User: How can a small protein grip a site that mixes nonpolar helix surface, exposed strand backbone and charged side chains? The target is a HIRAN domain-containing protein from Planctomycetota.

Target sequence: MKFLQRLLSKPAPPRVLAIRLFGPGNFDIEVSPLSTKSLDAFWKATSNEWTRKDEERHLYQRQSDAALVSDTEHRLPNAIRVEIAGKTIGHLSHNDALRLHRRICELGYDRIHSICLANLVGRPGFWDVTLDFNPNLADTKPASSEAGS

Starting minibinder: SDEVEILKSYPDIELADGTRVPALTFFRWQGRLLGVIVRYDDDGFLIITVRTFASEAEQERFVQ

A model of the two together, with the target as the first chain:
């Protein structure tokens, strides 16, 4: 059966925007209950006796790299998951994901796997995550300016 | 494992209350290479940033 051999013949790969994105921007991420434990572990691993108390109210703060990743297995189209330290912590809102997806498509990309700054504020069990990147992608090169255009 | 493996620490930075902490610590956690960076921004605010590194070579380049 030559059908399997055709499945091994790959079409042209999707064009993936894979860069570091910079602010300013402010995107609140709804952290799933399952993801809260991952953020607790992340905070614990990145904190020790040398990390100072950050707030009068005993709230903790961290900045972290976060990955914005096109989630092709999500129920909603064009979903974008958010990962910290390799763990999915949530998704962009549907509207923010559609806006970002539209913008990368205008630049000639099919998907995103990019890094931005995330601000984590809270305490174990209670984390607010906010992403800091400019969704306009004004300084991003169009995909047509790369090889294969 | 939950274990943190400290790979390298860099000389201390002094905080406003006199506490001293390493300005940069590279470590491994859950199979990932991480760095904790402690610095003051231009306005004098303390910033604590965690970066993920793809390799130890990237960590070495970061400090060059």
């Amino acid at each position: 059966m030559k059908f399997l051999q055709r499945l091994l013949s790959k079409p042209a790969p999707p064009r993936v925007l894979a860069i570091r994105l910079f602010g300013p921007g402010n995107f609140d991420i709804e952290v799933s209950p399952l993801s809260t434990k991952s953020l607790d572990a992340f905070w614990k691993a990145t904190s020790n006796e040398w990390t100072r108390k950050d707030e009068e109210r005993h709230l903790y703060q961290r900045q972290s790299d976060a990955a914005l990743v096109s989630d092709t297995e999500h129920r909603l189209p064009n979903a974008i998951r958010v990962e910290i330290a390799g763990k999915t912590i949530g998704h962009l809102s549907h509207n923010d994901a559609l806006r970002l997806h539209r913008r990368i498509c205008e630049l000639g990309y099919d998907r995103i796997h990019s890094i931005c700054l995330a601000n984590l504020v809270g305490r174990p069990g209670f984390w607010d995550v906010t992403l800091d990147f400019n969704p306009n992608l004004a300084d991003t090169k169009p995909a047509s300016s790369e090889a294969g255009s | 494992s939950d274990e943190v493996e400290i790979l390298k620490s860099y000389p201390d930075i002094e905080l406003a209350d006199g506490t001293r902490v390493p300005a940069l610590t590279f470590f491994r956690w859950q199979g990932r290479l991480l760095g904790v960076i402690v610095r003051y921004d231009d306005d004098g605010f303390l910033i604590i940033t965690v970066r993920t590194f793809a390799s130890e070579a990237e960590q070495e380049r970061f400090v060059q």

Advisor: In general, it must cover nonpolar surface while giving buried polar groups partners to replace water. Structures and outcomes here are computed, with each swap's effect inferred from a modelled interface rather than measured.

User: Will the target be bound less tightly with threonine in place of binder Ser9, methionine in place of Val21 and valine in place of Trp29?

Advisor: Yes, far less tightly, by prediction. Originally, Val21 touches target Trp50, Trp29 covers target Ala41, Phe42 and Ala45, and Ser9 has no steady partner. The variant cannot be placed reliably, so the start remains our baseline, the design to beat.

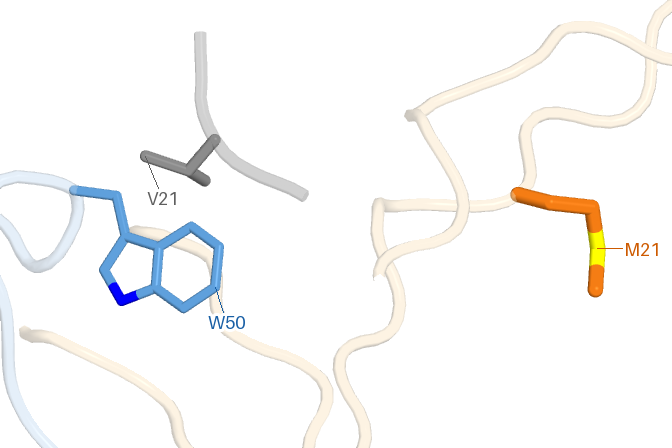
Methionine in place of Val21, overlaid on the earlier pose near target Trp50, with the old side chain gray, the new orange and the target blue. Each close-up shows one of several predicted models, with close polar atoms joined by dashes; the description keeps to bonds found in a majority of the models.

User: Does the binder hold on more tightly with methionine in place of Val4 and valine in place of Phe27?

Advisor: Seemingly not; its predicted grip loosens. Val4 and Phe27 rest against target Ala45 and Thr46, respectively. Shrinking the ring may leave a gap, but the new arrangement is uncertain.

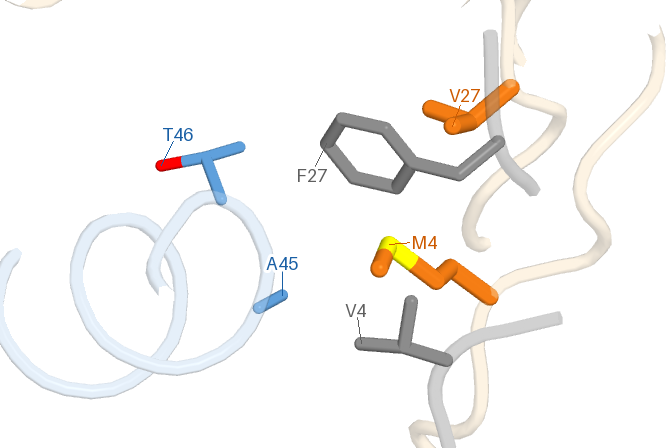
Methionine in place of Val4 and valine in place of Phe27, with target Ala45 and Thr46.

User: With serine in place of Leu34 and alanine in place of Val36, does binding go down?

Advisor: Yes, predicted binding goes down. Val36 sits against target Thr46, which Leu34 only grazes. Smaller side chains may cover it poorly, though no dependable pose shows this.

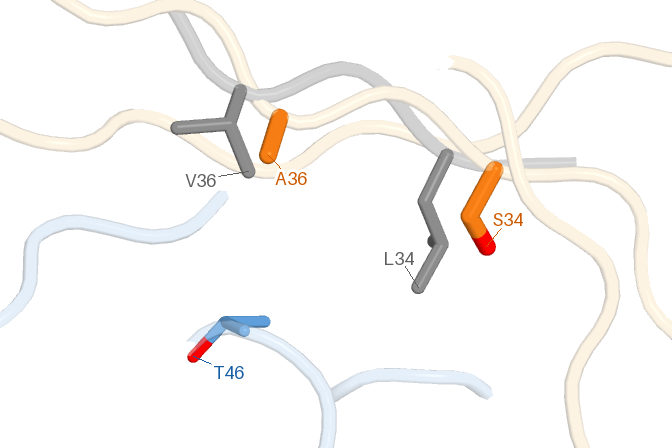
Serine in place of Leu34 and alanine in place of Val36, with target Thr46.

User: Will the target be held less tightly with isoleucine in place of Val4, glutamate in place of Thr19 and lysine in place of Arg32?

Advisor: Yes, less tightly in the model, with the new contacts unresolved. Val4 touches target Ala45, Thr19 has no steady partner, and Arg32 lies against target Ala85 and Gly86, hydrogen-bonding to the former's backbone. No single swap can be blamed.

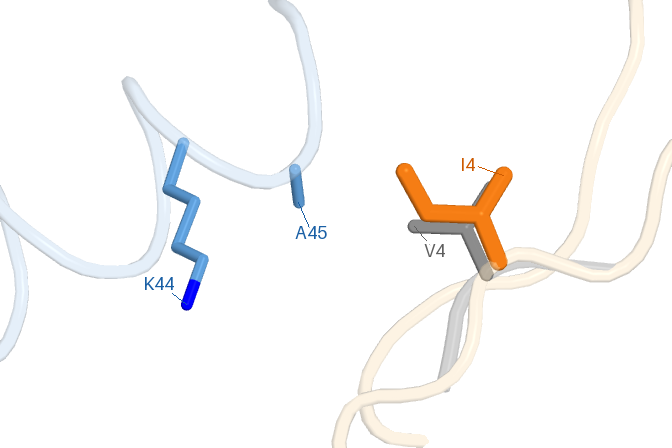
Isoleucine in place of Val4, overlaid on the earlier pose near target Lys44 and Ala45.

User: Does the grip tighten with valine in place of Leu15 and leucine in place of Arg51?

Advisor: Seemingly not; the computed grip loosens greatly. Leu15 makes no steady contact, and Arg51 sits near the like-charged target Arg20. Removing that repulsion might be expected to help, so the contacts don't explain why no credible complex emerges.

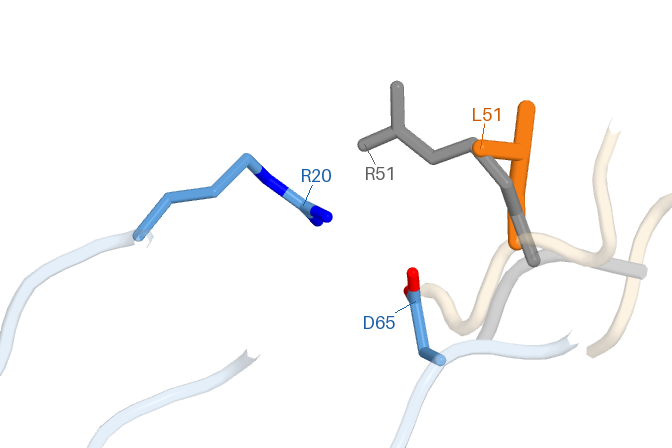
Leucine in place of Arg51, overlaid on the earlier pose near target Arg20 and Asp65.

User: Does binding fall with valine in place of Thr25 and leucine in place of Trp29?

Advisor: Yes, it is predicted to fall sharply, leaving the pose uncertain. Thr25 has no steady partner, so suspicion falls on losing Trp29, whose broad ring covers the target helix.

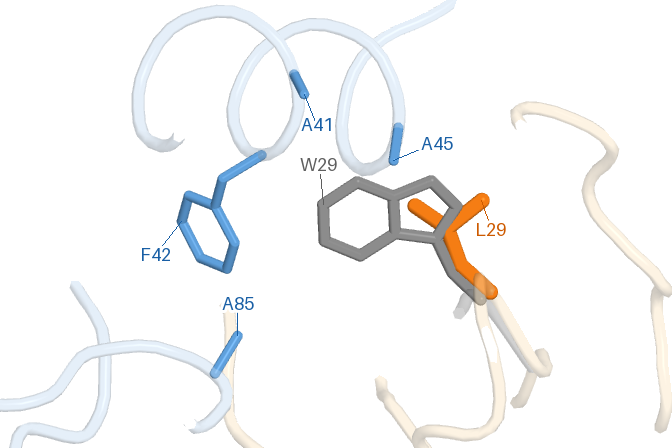
Leucine in place of Trp29, overlaid on the earlier pose near target Ala41, Phe42, Ala45 and Ala85.

User: Will the target be bound less tightly with histidine in place of Leu46?

Advisor: Yes, less tightly, as modelled. Leu46 has no steady target contact here and the variant has no trustworthy placement, so the cause is unclear.

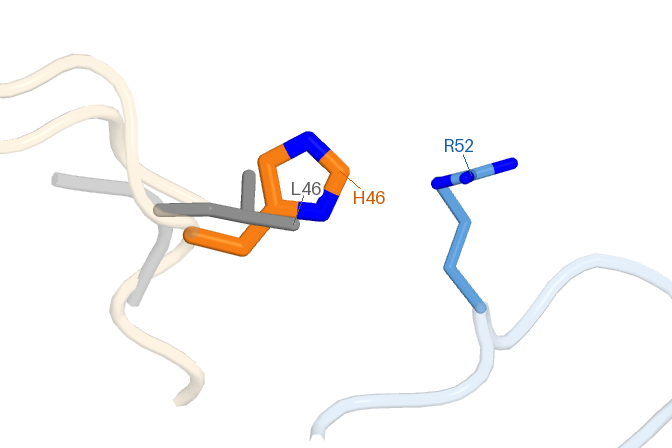
Histidine in place of Leu46, overlaid on the earlier pose near target Arg52.

User: Does the binder hold on more tightly with asparagine in place of Val36?

Advisor: Seemingly yes, far more tightly in the prediction. Asparagine keeps valine's contact with target Thr46 and adds a hydrogen bond to its backbone, probably satisfying a polar group that valine can only cover. Binder Arg51 also gains a salt bridge to target Asp65. This becomes the baseline.

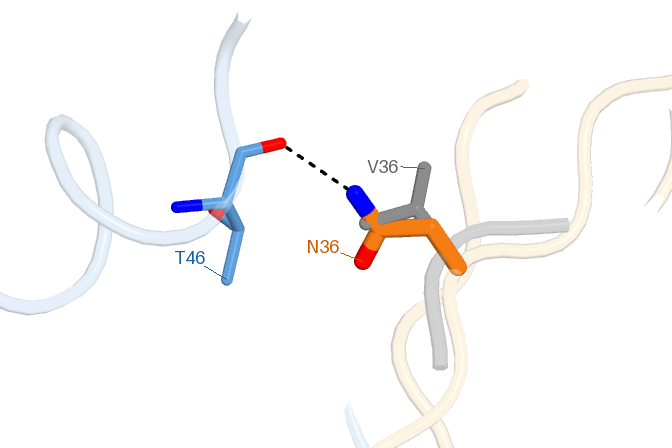
Asparagine in place of Val36, with target Thr46.

User: With methionine in place of Trp29, does binding go down?

Advisor: Yes, predicted binding drops steeply, and no reliable pose remains. This round isolates Trp29, suggesting that a flexible nonpolar chain cannot replace its flat ring over target Ala41, Phe42 and Ala45.

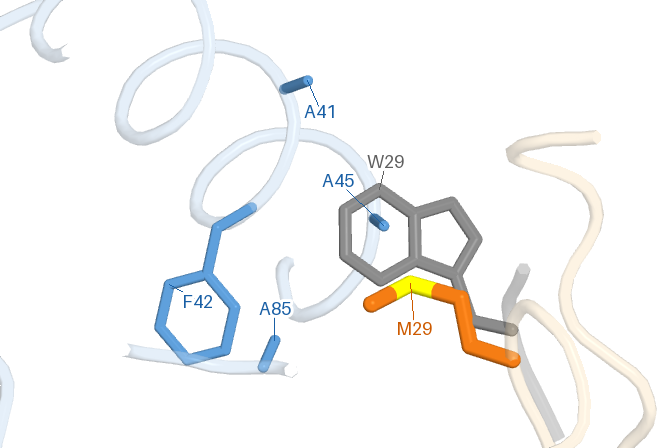
Methionine in place of Trp29, with target Ala41, Phe42, Ala45 and Ala85.

User: Will the hold be weaker with phenylalanine in place of Val21, isoleucine in place of Trp29 and asparagine in place of Arg32?

Advisor: Yes, it is computed to be weaker. Phe21 loses valine's contact with target Trp50, and Ile29 merely brushes target Ala45. Asn32 adds a hydrogen bond to target Ala85's backbone, but this and other gains apparently cannot offset the lost packing and lost bonds to target Asp65.

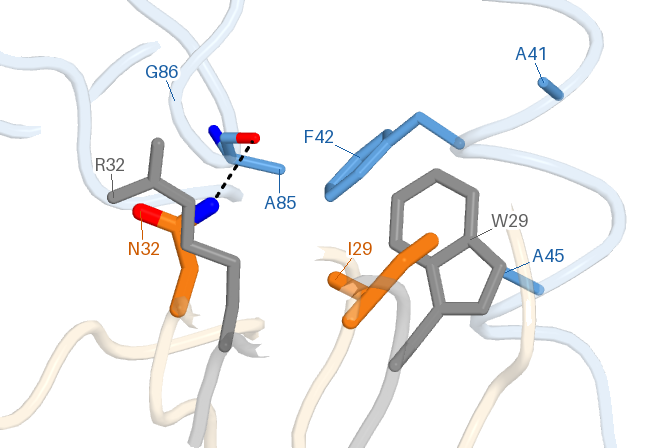
Isoleucine in place of Trp29 and asparagine in place of Arg32, with target Ala41, Phe42, Ala45, Ala85 and Gly86.

User: Does valine in place of Arg51 tighten the grip?

Advisor: Seemingly not; the predicted grip stays similar. Valine gives up both the salt bridge to target Asp65 and the repulsion from target Arg20, which may roughly cancel. The baseline keeps arginine.

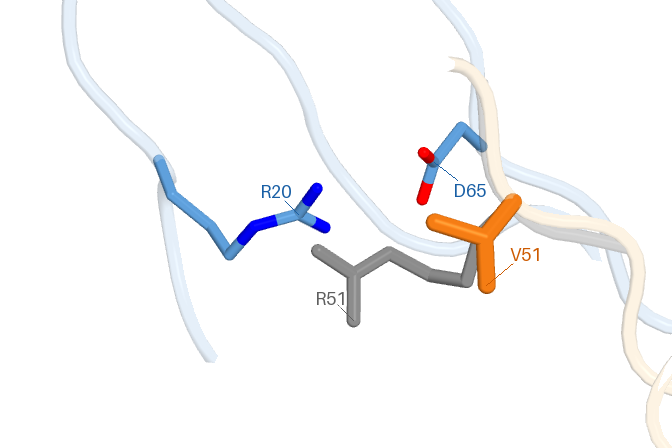
Valine in place of Arg51, with target Arg20 and Asp65.

User: Does binding decline with lysine in place of Asp17, isoleucine in place of Val21 and lysine in place of Val50?

Advisor: Yes, modelled binding declines greatly. Asp17 skims target Trp50 and Arg57, and Val21 touches that tryptophan. Val50 nestles among target Phe42, Thr46, Arg62 and Ser64 while pairing its backbone with target Gln63 and Asp65. A long, charged lysine plausibly fits badly there, but the variant's pose is unresolved.

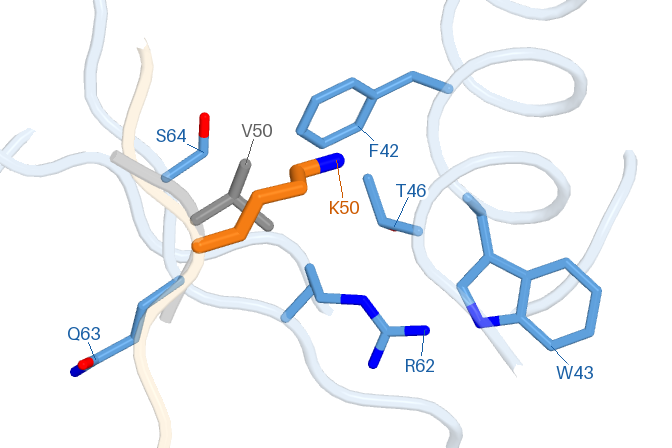
Lysine in place of Val50, overlaid on the earlier pose near target Phe42, Thr46, Arg62 and Ser64.

User: Will the target be bound less tightly with glutamine in place of Arg32 and leucine in place of Ile48?

Advisor: No, more tightly, by prediction. Gln32 keeps arginine's contact with target Ala85 and adds Gly86. Leu48, like isoleucine, touches target Thr51 and Arg62 and pairs with Gln63's backbone. Elsewhere, binder Arg39 gains a hydrogen bond to that glutamine. Neither swap is isolated, and both enter the baseline.

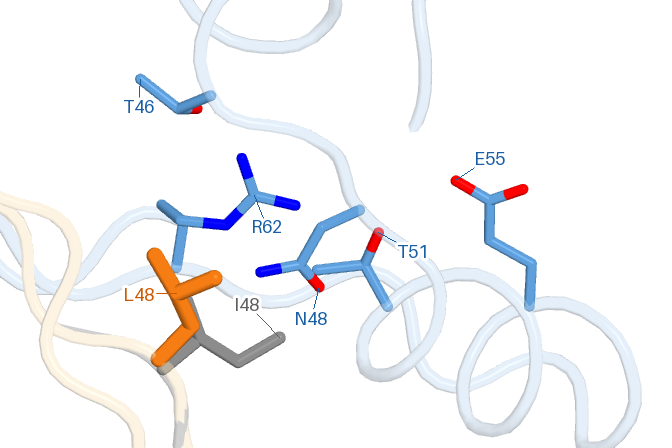
Leucine in place of Ile48, with target Thr46, Thr51 and Arg62.

User: Does the binder hold tighter with threonine in place of Pro11, isoleucine in place of Leu48 and isoleucine in place of Val63?

Advisor: Seemingly not; its computed grip stays similar. Binder positions 11 and 63 have no steady partners before or after, and Ile48 keeps leucine's contacts. The baseline stands.

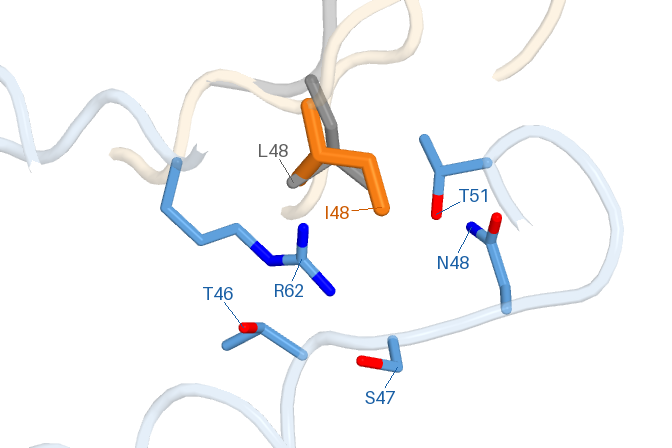
Isoleucine in place of Leu48, with target Thr46, Thr51 and Arg62.

User: With phenylalanine in place of Val38 and asparagine in place of Thr49, does binding go down?

Advisor: Yes, it goes down in the model. Phe38 keeps valine's contact with target Trp50 and adds target Asn48. Binder Asn49 still touches target Gln63 but loses threonine's hydrogen bond to it, a possible cause.

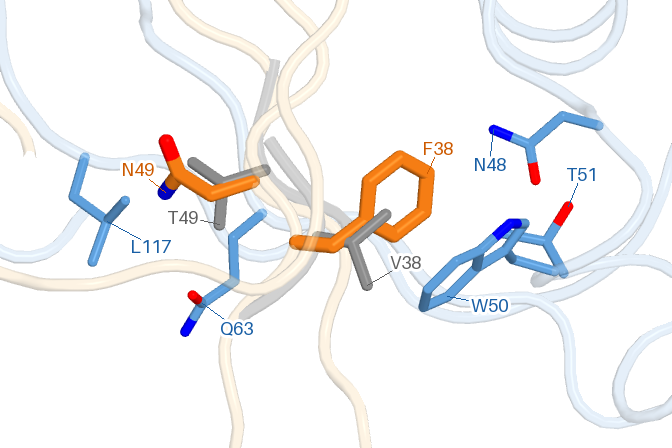
Phenylalanine in place of Val38 and asparagine in place of Thr49, with target Asn48, Trp50 and Gln63.

User: Will the target be held less tightly with serine in place of Ala23, histidine in place of Leu46 and isoleucine in place of Leu48?

Advisor: No, more tightly, as predicted, and all three are kept. Ser23 loses a faint touch on target Trp50, and Ile48 lets go of target Thr51. His46 trades leucine's contact with target Trp50 for hydrogen bonds to target Asp54 and the backbone of target Glu49, while binder Thr25 and Asn36 also bond to that glutamate. Histidine alone fares worse in the starting design, so its value probably depends on the accompanying swaps.

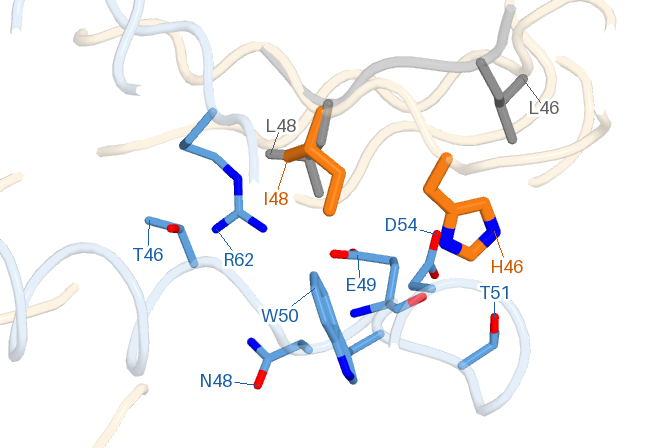
Histidine in place of Leu46 and isoleucine in place of Leu48, with target Glu49, Trp50, Thr51, Asp54 and Arg62.

User: Which design is best overall?

Advisor: This latest baseline, predicted to bind far better than the start. It carries Ser23, Gln32, Asn36 and His46, with position 48 back to isoleucine.

Final sequence: SDEVEILKSYPDIELADGTRVPSLTFFRWQGQLLGNIVRYDDDGFHIITVRTFASEAEQERFVQ

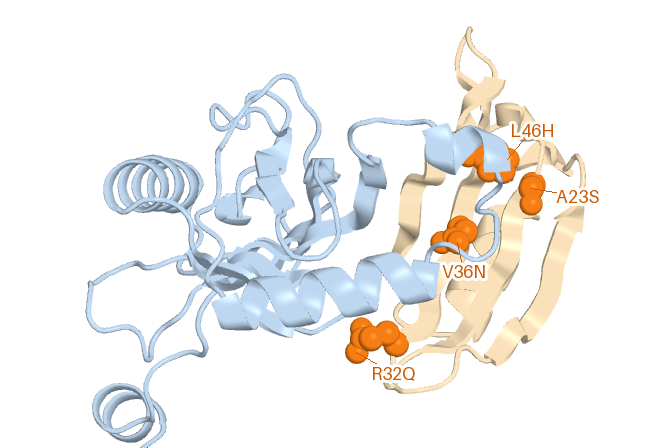
The final complex, with the target pale blue, the binder pale orange and side chains that differ from the start as orange spheres.

User: What does this target want from a binder?

Advisor: The predictions favor a binder strand that pairs with the backbone of target Gln63 and Asp65, carrying isoleucine or leucine at 48, a hydrogen-bonding threonine at 49 and a compact valine at 50. They also favor the broad ring of binder Trp29 over the target helix.

Polar partners complete the modelled interface: most clearly binder Asn36 for target Thr46's backbone and, in the final setting, binder His46 for target Glu49 and Asp54. Glutamine appears to suit binder position 32, while Arg51's salt bridge seems dispensable in the Asn36 design.

The predictions argue against smaller side chains at binder position 29. More tentatively, since those swaps come in groups, they discourage putting a charge at 50, losing the hydrogen bond at 49, or trimming the side chains around target Thr46.